The starting design was a 64-residue, three-helix minibinder modelled against a protein tyrosine phosphatase from Burkholderiaceae.

Target: MIRNILVVCTGNLYRSPIAEALLQASLPDCEVRSAGLHAALGTLAPAVLKDMFAAQGLSRPHWAPWQIGAADVARADLLLVMEAAQKRELEKRFPAASGKTFLYGASAGGDIEDPHGGSVEMLRNCFEQIRSCVPGWVKRVDALNGARQHD

Starting binder: MPFSPKMQALLKAIEEYQAIAEASGRRKRLPEDPYEQLRAKIKALGLSKEEIKRVRREVARRQQ

It lay mostly across target loops. Binder helix 1 rested on the target's Leu41 and Trp66, helix 2 on Gly42 to Leu44, and helix 3 on Ala40, Leu41 and Gln67, while the tail reached Ala70. All structures and binding outcomes here came from prediction, and none was measured. Each round modified the parent sequence, meaning the best binder up to that point.

## Round 1: Q63R

Gln63, in the binder's tail, shared only a backbone hydrogen bond with target Ala70. Q63R strengthened predicted binding and was carried forward. Arginine kept that bond, lay against target Gln67 and Gly69, hydrogen-bonded to the Gln67 backbone and formed a salt bridge with Asp72. Its reach and charge probably both helped.

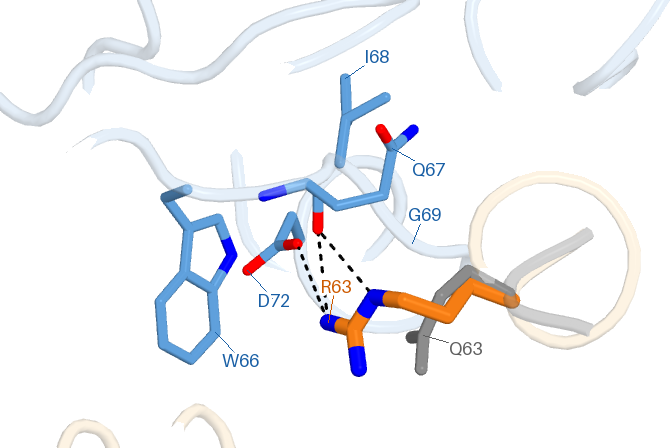
Q63R beside target Trp66 to Gly69 and Asp72, with the old side chain gray, the new one orange and target residues blue. The close-ups each come from a single predicted structure, whose polar contacts are dashed; some don't hold up in repeat predictions, and the text doesn't count them.

## Round 2: E22Q+Y35G+R56L

Binder Glu22 touched target Trp66, Tyr35 hydrogen-bonded to the target backbone at Gly42 and Thr43, and Arg56 did so at Leu41. The model placed the variant far below the parent sequence. No reliable pose emerged, perhaps because glycine and leucine have no side-chain groups to make those bonds.

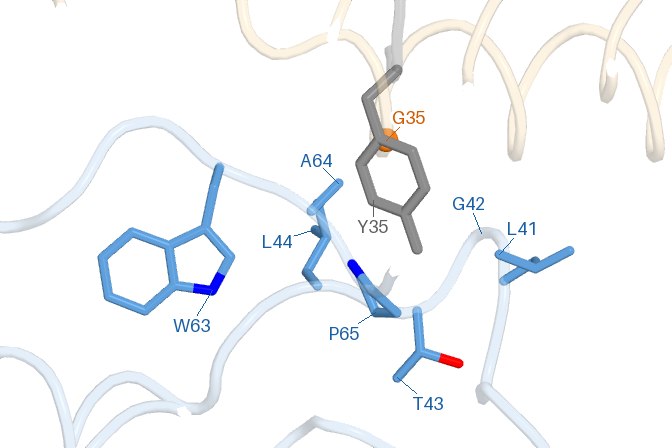
Y35G near target Leu41 to Leu44 and Trp63 to Pro65.

## Round 3: I14Y+R29E+E36W

Binder Ile14 contacted target Leu41, Arg29 met His62, and Glu36 grazed Leu44. In prediction, the variant badly underperformed the parent sequence. Tyr14 and Trp36 rested on those same leucines, while Glu29 only brushed target Pro61 and His62. These modest changes did not explain so large a drop.

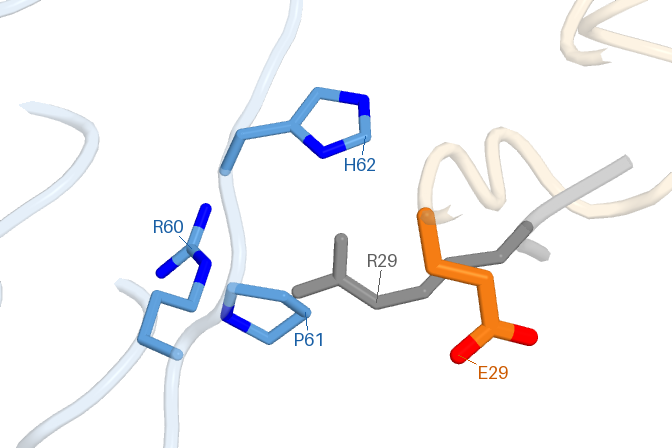
R29E near target Arg60, Pro61 and His62.

## Round 4: R27V+K28E+R63Q

Binder Arg27 paired with target Glu20 and touched Trp63, Lys28 skimmed His62, and Arg63 paired with Asp72. Per the model, the substitutions probably impaired recognition. Glu28 settled against target His62, but both salt bridges vanished. Reversing round 1 plausibly accounted for some of the loss.

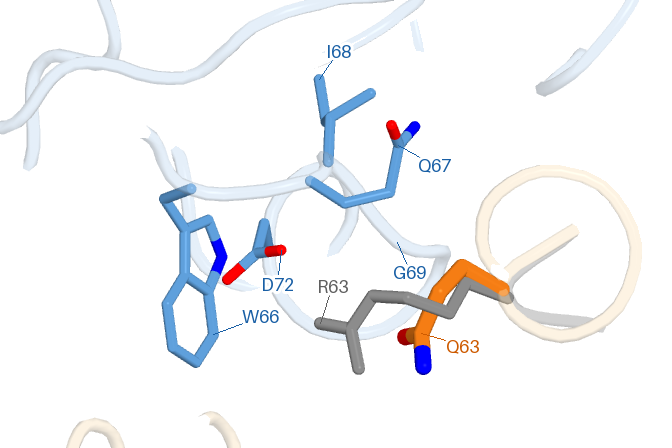
R63Q beside target Trp66 to Gly69 and Asp72.

## Round 5: F3L+I14M+P31I

Of these binder residues, only Ile14 had a lasting contact, with target Leu41. The combination likely favored complex formation in the model and became the parent sequence. Met14 stayed on Leu41, and Leu3 and Ile31 remained off the interface. Binder Tyr17 gained target Ala64, and Arg29 paired with Glu20. Replacing proline may have steadied helix 2, though no substitution was tested alone.

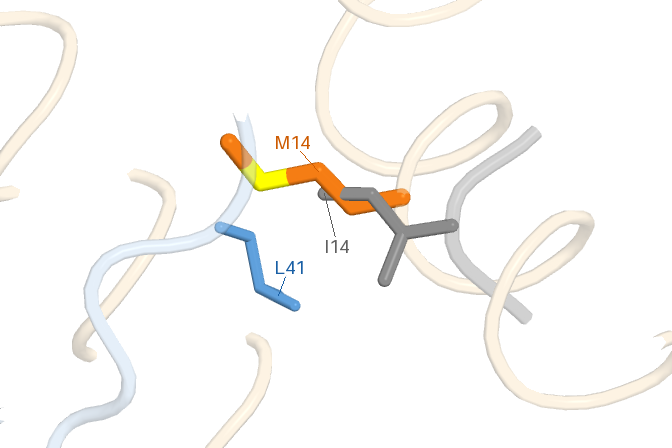
I14M next to target Leu41.

## Round 6: R27K

Binder loop residue Arg27 no longer had a consistent partner. R27K left predicted binding about unchanged and was not kept. Lysine found no partner either, so preserving the charge there probably cost little, although nearby contacts shuffled.

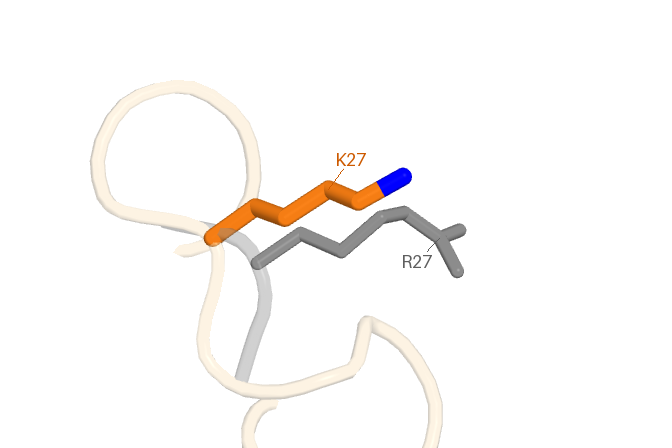
R27K, with no target residue close enough to draw.

## Round 7: K28P+L30A+R56H

Binder Lys28 was unengaged, Leu30 touched target His62 and Trp63, and Arg56 lay on Ala40 while bonding to the Leu41 backbone. The prediction put the variant below the parent sequence. His56 retained that bond, Pro28 reached target Ala64 and Trp66, and Ala30 held His62 only through its backbone. Binder Tyr35 lost target Leu44, so the proline may have shifted helix 2.

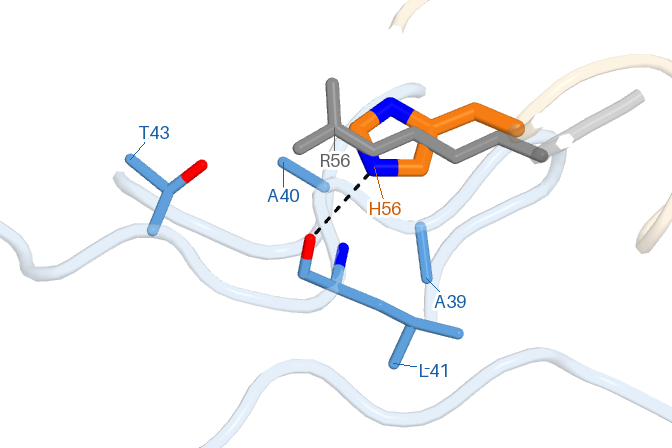
R56H beside target Ala39, Ala40, Leu41 and Thr43.

## Round 8: Q18E+Y35F+I42W

Binder Gln18 hydrogen-bonded to the backbone of target Gln67, Tyr35 bonded to Gly42 and Thr43, and Ile42 touched Gly42. The variant was predicted to perform far worse than the parent sequence. It had no dependable pose. Phenylalanine lacks tyrosine's hydroxyl and glutamate lacks glutamine's amide donor, so lost hydrogen bonds were plausible causes, as was tryptophan's bulk.

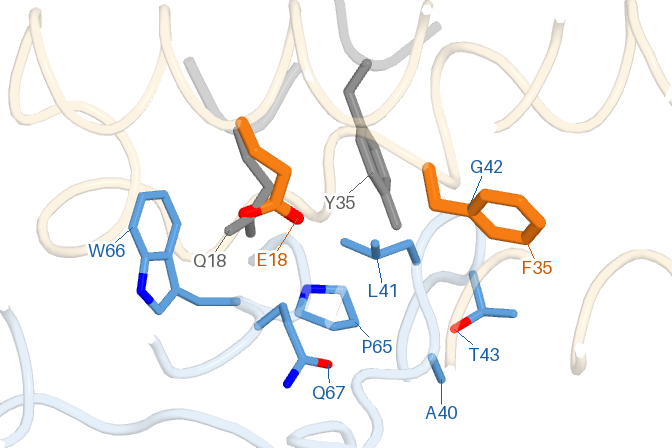
Y35F and Q18E laid onto the parent's pose, near target Ala40 to Thr43 and Pro65 to Gln67.

## Round 9: R29F+R39K+Q64L

Binder Arg29 engaged target Glu20, Trp63 and Ala64, Arg39 bonded to the Gly42 backbone and touched Leu44, and Gln64 met Arg93. The model suggested that the substitutions hurt recognition. Phe29 touched only target Pro61, and Lys39 merely rested on Gly42. Leu64 added target Phe94, apparently too little to offset the lost polar contacts.

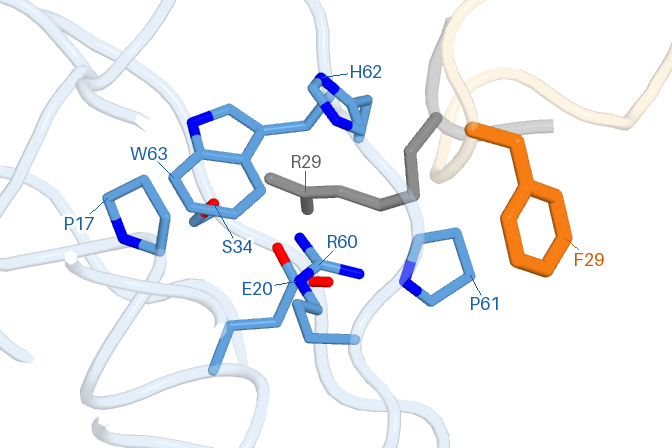
R29F near target Glu20 and Arg60 to Trp63.

## Round 10: I42G+R56Y+R57D

Binder Ile42 sat on target Gly42, Arg56 held Ala40 and Leu41, and Arg57 grazed His38. In the model, this set likely disfavored complex formation heavily. No convincing pose remained. Losing Arg56 was one suspect, and a flexible glycine within helix 2 was another.

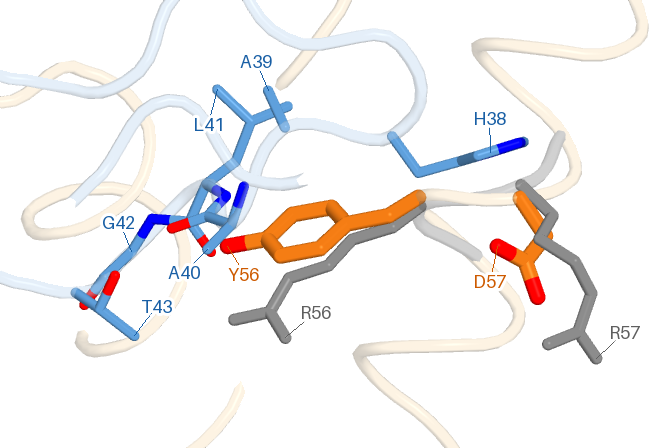
R56Y and R57D laid onto the parent's pose, beside target His38 to Thr43.

## Round 11: R29Y+Y35M+R56A

Binder Arg29 paired with target Glu20, while Tyr35 and Arg56 gripped the backbone from Leu41 to Thr43. The substitutions greatly weakened predicted binding. The model could not place the binder with confidence, probably because all those polar side-chain links went at once.

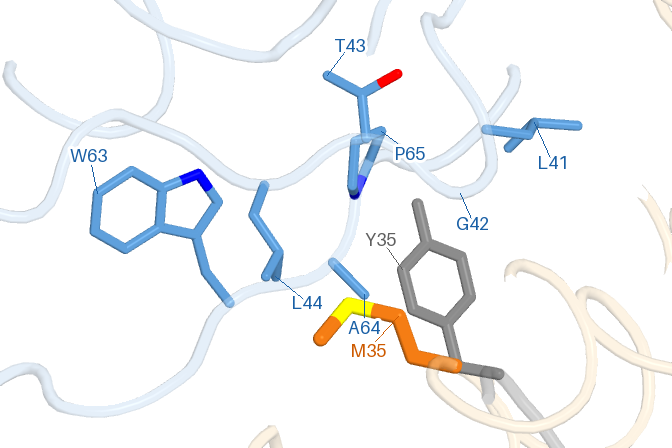
Y35M near target Leu41 to Leu44 and Trp63 to Pro65.

## Round 12: Y17R+R26S+A60V

Binder Tyr17 touched target Ala64, Arg26 lay on Trp66 and bonded to the Ser34 backbone, and Ala60 met Gln67. The computed result fell far below the parent sequence. Arg17 and Ser26 made no lasting contacts, while Val60 added target His38. Binder Arg27 took over Arg26's partners, so the contacts only partly explained the drop.

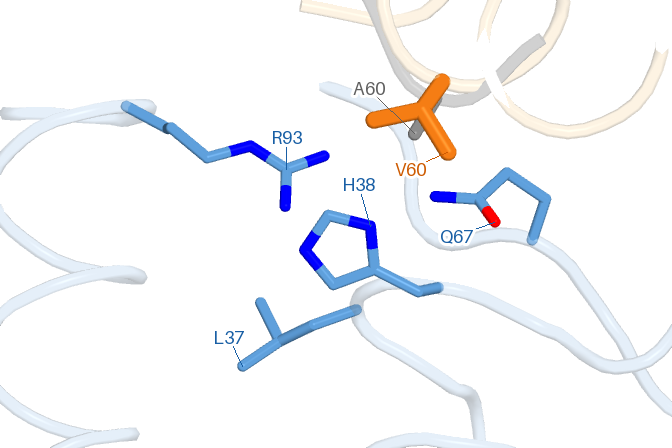
A60V among target Leu37, His38, Gln67 and Arg93.

## Round 13: Q18I+R26M+V59Y

Binder Gln18 and Arg26 flanked target Trp66, each with a hydrogen bond to the target backbone, and Val59 touched Leu41 and Gln67. The modelled variant severely underperformed the parent sequence. Its pose was unresolved. Nonpolar side chains could not replace those bonds, and tyrosine may have crowded valine's spot.

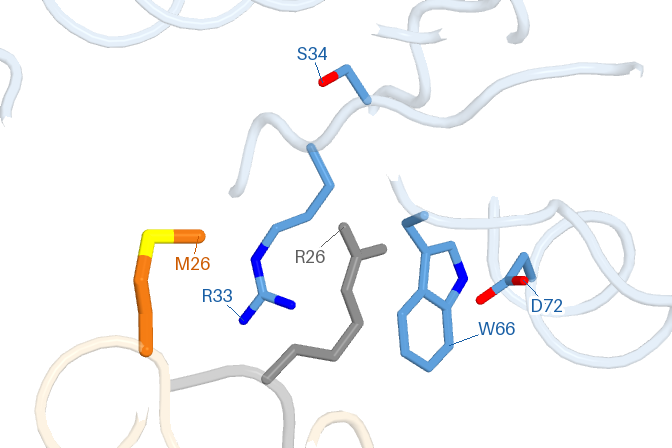
R26M laid onto the parent's pose, near target Arg33, Ser34, Trp66 and Asp72.

## Round 14: R39V

Binder Arg39, on helix 2, bonded to the backbone of target Gly42 and touched Leu44. Per the model, R39V probably impaired recognition. Valine still touched Gly42 but lost the bond and Leu44, as lysine had in round 9. Arginine's long reach and guanidinium group seemed to matter more than charge alone.

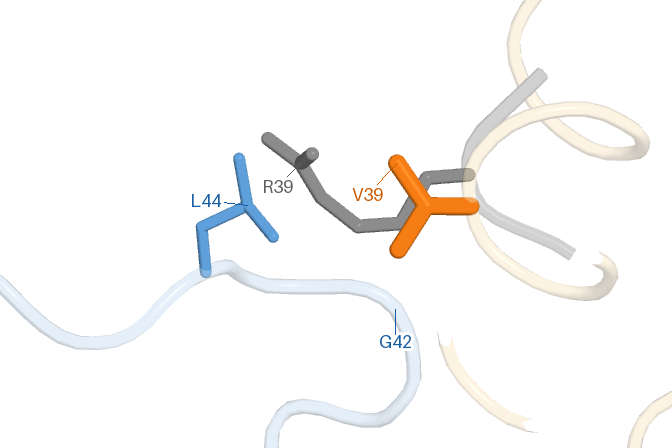
R39V beside target Gly42 and Leu44.

## Round 15: L30A+D33K+R63Y

Binder Leu30 touched target His62 and Trp63, Asp33 had no regular partner, and Arg63 paired with Asp72. The substitutions were predicted to favor complex formation and were carried forward. Ala30 and Lys33 stayed off the target, while Tyr63 spread across target Trp66, Gln67, Ile68 and Gly69. That packing may have compensated for the salt bridge, but the gain could not be assigned to one substitution.

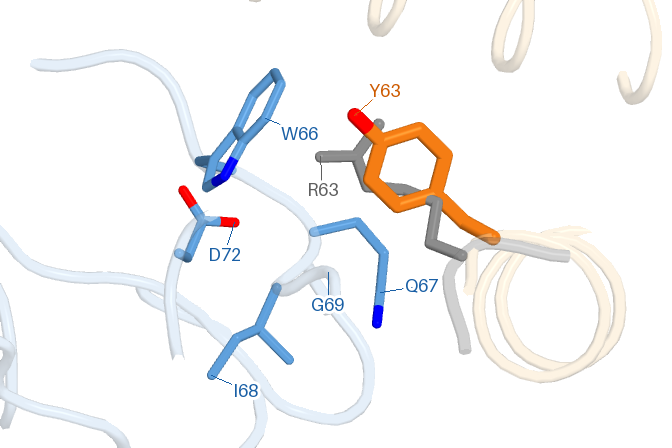
R63Y beside target Trp66 to Gly69 and Asp72.

## Round 16: Y63I

Binder Tyr63 covered target Trp66 to Gly69. Y63I left predicted binding essentially unchanged and was not kept. Isoleucine touched only target Gln67, suggesting that the ring's broad coverage was dispensable and a smaller hydrophobic side chain sufficed.

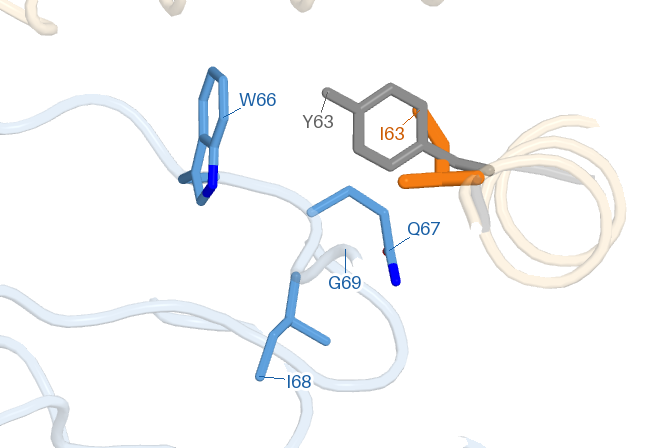
Y63I beside target Trp66 to Gly69.

## Round 17: L3F+M14I+Y63Q

Binder Leu3 was off the interface, Met14 touched target Leu41, and Tyr63 lay along Trp66 to Gly69. The model ranked this return to starting residues below the parent sequence. Phe3 remained unengaged, Ile14 kept target Leu41, and Gln63 met only Gly69 and the Ala70 backbone. Binder Arg56 also lost a hydrogen bond to target Thr43. Glutamine again seemed a weaker fit at 63, though the other reversions may have contributed.

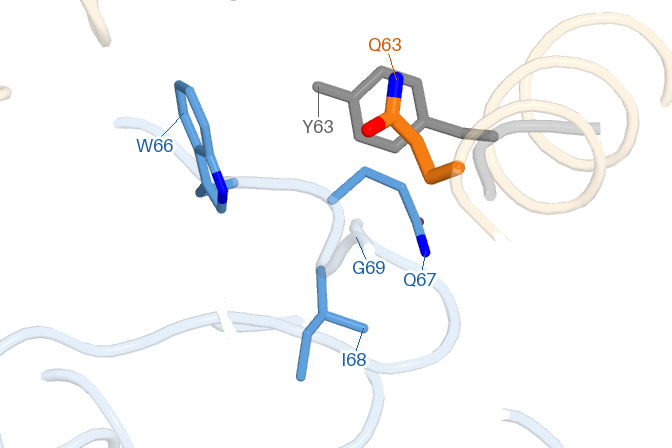
Y63Q beside target Trp66 to Gly69.

## Round 18: R56K

Binder Arg56, on helix 3, lay on target Ala40 and hydrogen-bonded to Thr43 and the Leu41 backbone. In prediction, R56K fell far short of the parent sequence. Lysine kept the charge and the Ala40 contact but lost both bonds, and binder Tyr63 slipped off target Trp66 and Ile68. The guanidinium's ability to bridge several acceptors was probably what counted.

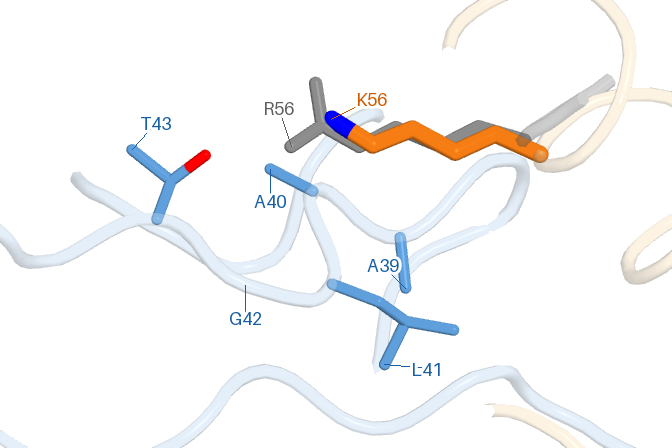
R56K beside target Ala39 to Thr43.

## What the predictions favored

The best design came from round 15 and carried F3L+I14M+L30A+P31I+D33K+Q63Y. It was predicted to bind far better than the start, with a confidently modelled interface.

Final binder: MPLSPKMQALLKAMEEYQAIAEASGRRKRAIEKPYEQLRAKIKALGLSKEEIKRVRREVARRYQ

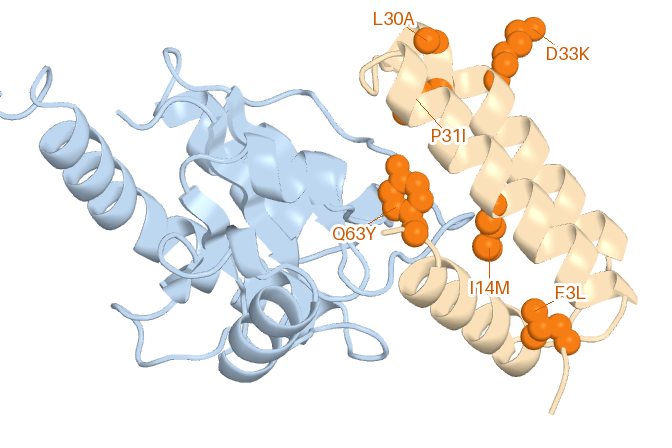
The final complex, with the target pale blue, the binder pale orange and side chains that differ from the start as orange spheres.

The predictions favored hydrogen-bond donors facing the target's Leu41 to Thr43 loop. Single substitutions supported arginine at binder position 56 most strongly, and also at 39. Tyr35 bonded to the same loop, and every variant lacking it lost its pose, though all carried other substitutions.

Around those anchors, binder Met14, Tyr17 and Leu38 gave target Leu41 hydrophobic cover. Binder Gln18, Ala21, Glu22 and Arg26 surrounded target Trp66, with Gln18 and Arg26 also bonding to the target backbone, although their importance rested on combined substitutions. Binder position 63 was more tolerant: arginine beat glutamine, and isoleucine matched tyrosine. Position 27 accepted lysine.

What the predictions argued against was trading the backbone-binding donors for nonpolar side chains, or treating lysine as a stand-in for an arginine whose hydrogen bonds held the target.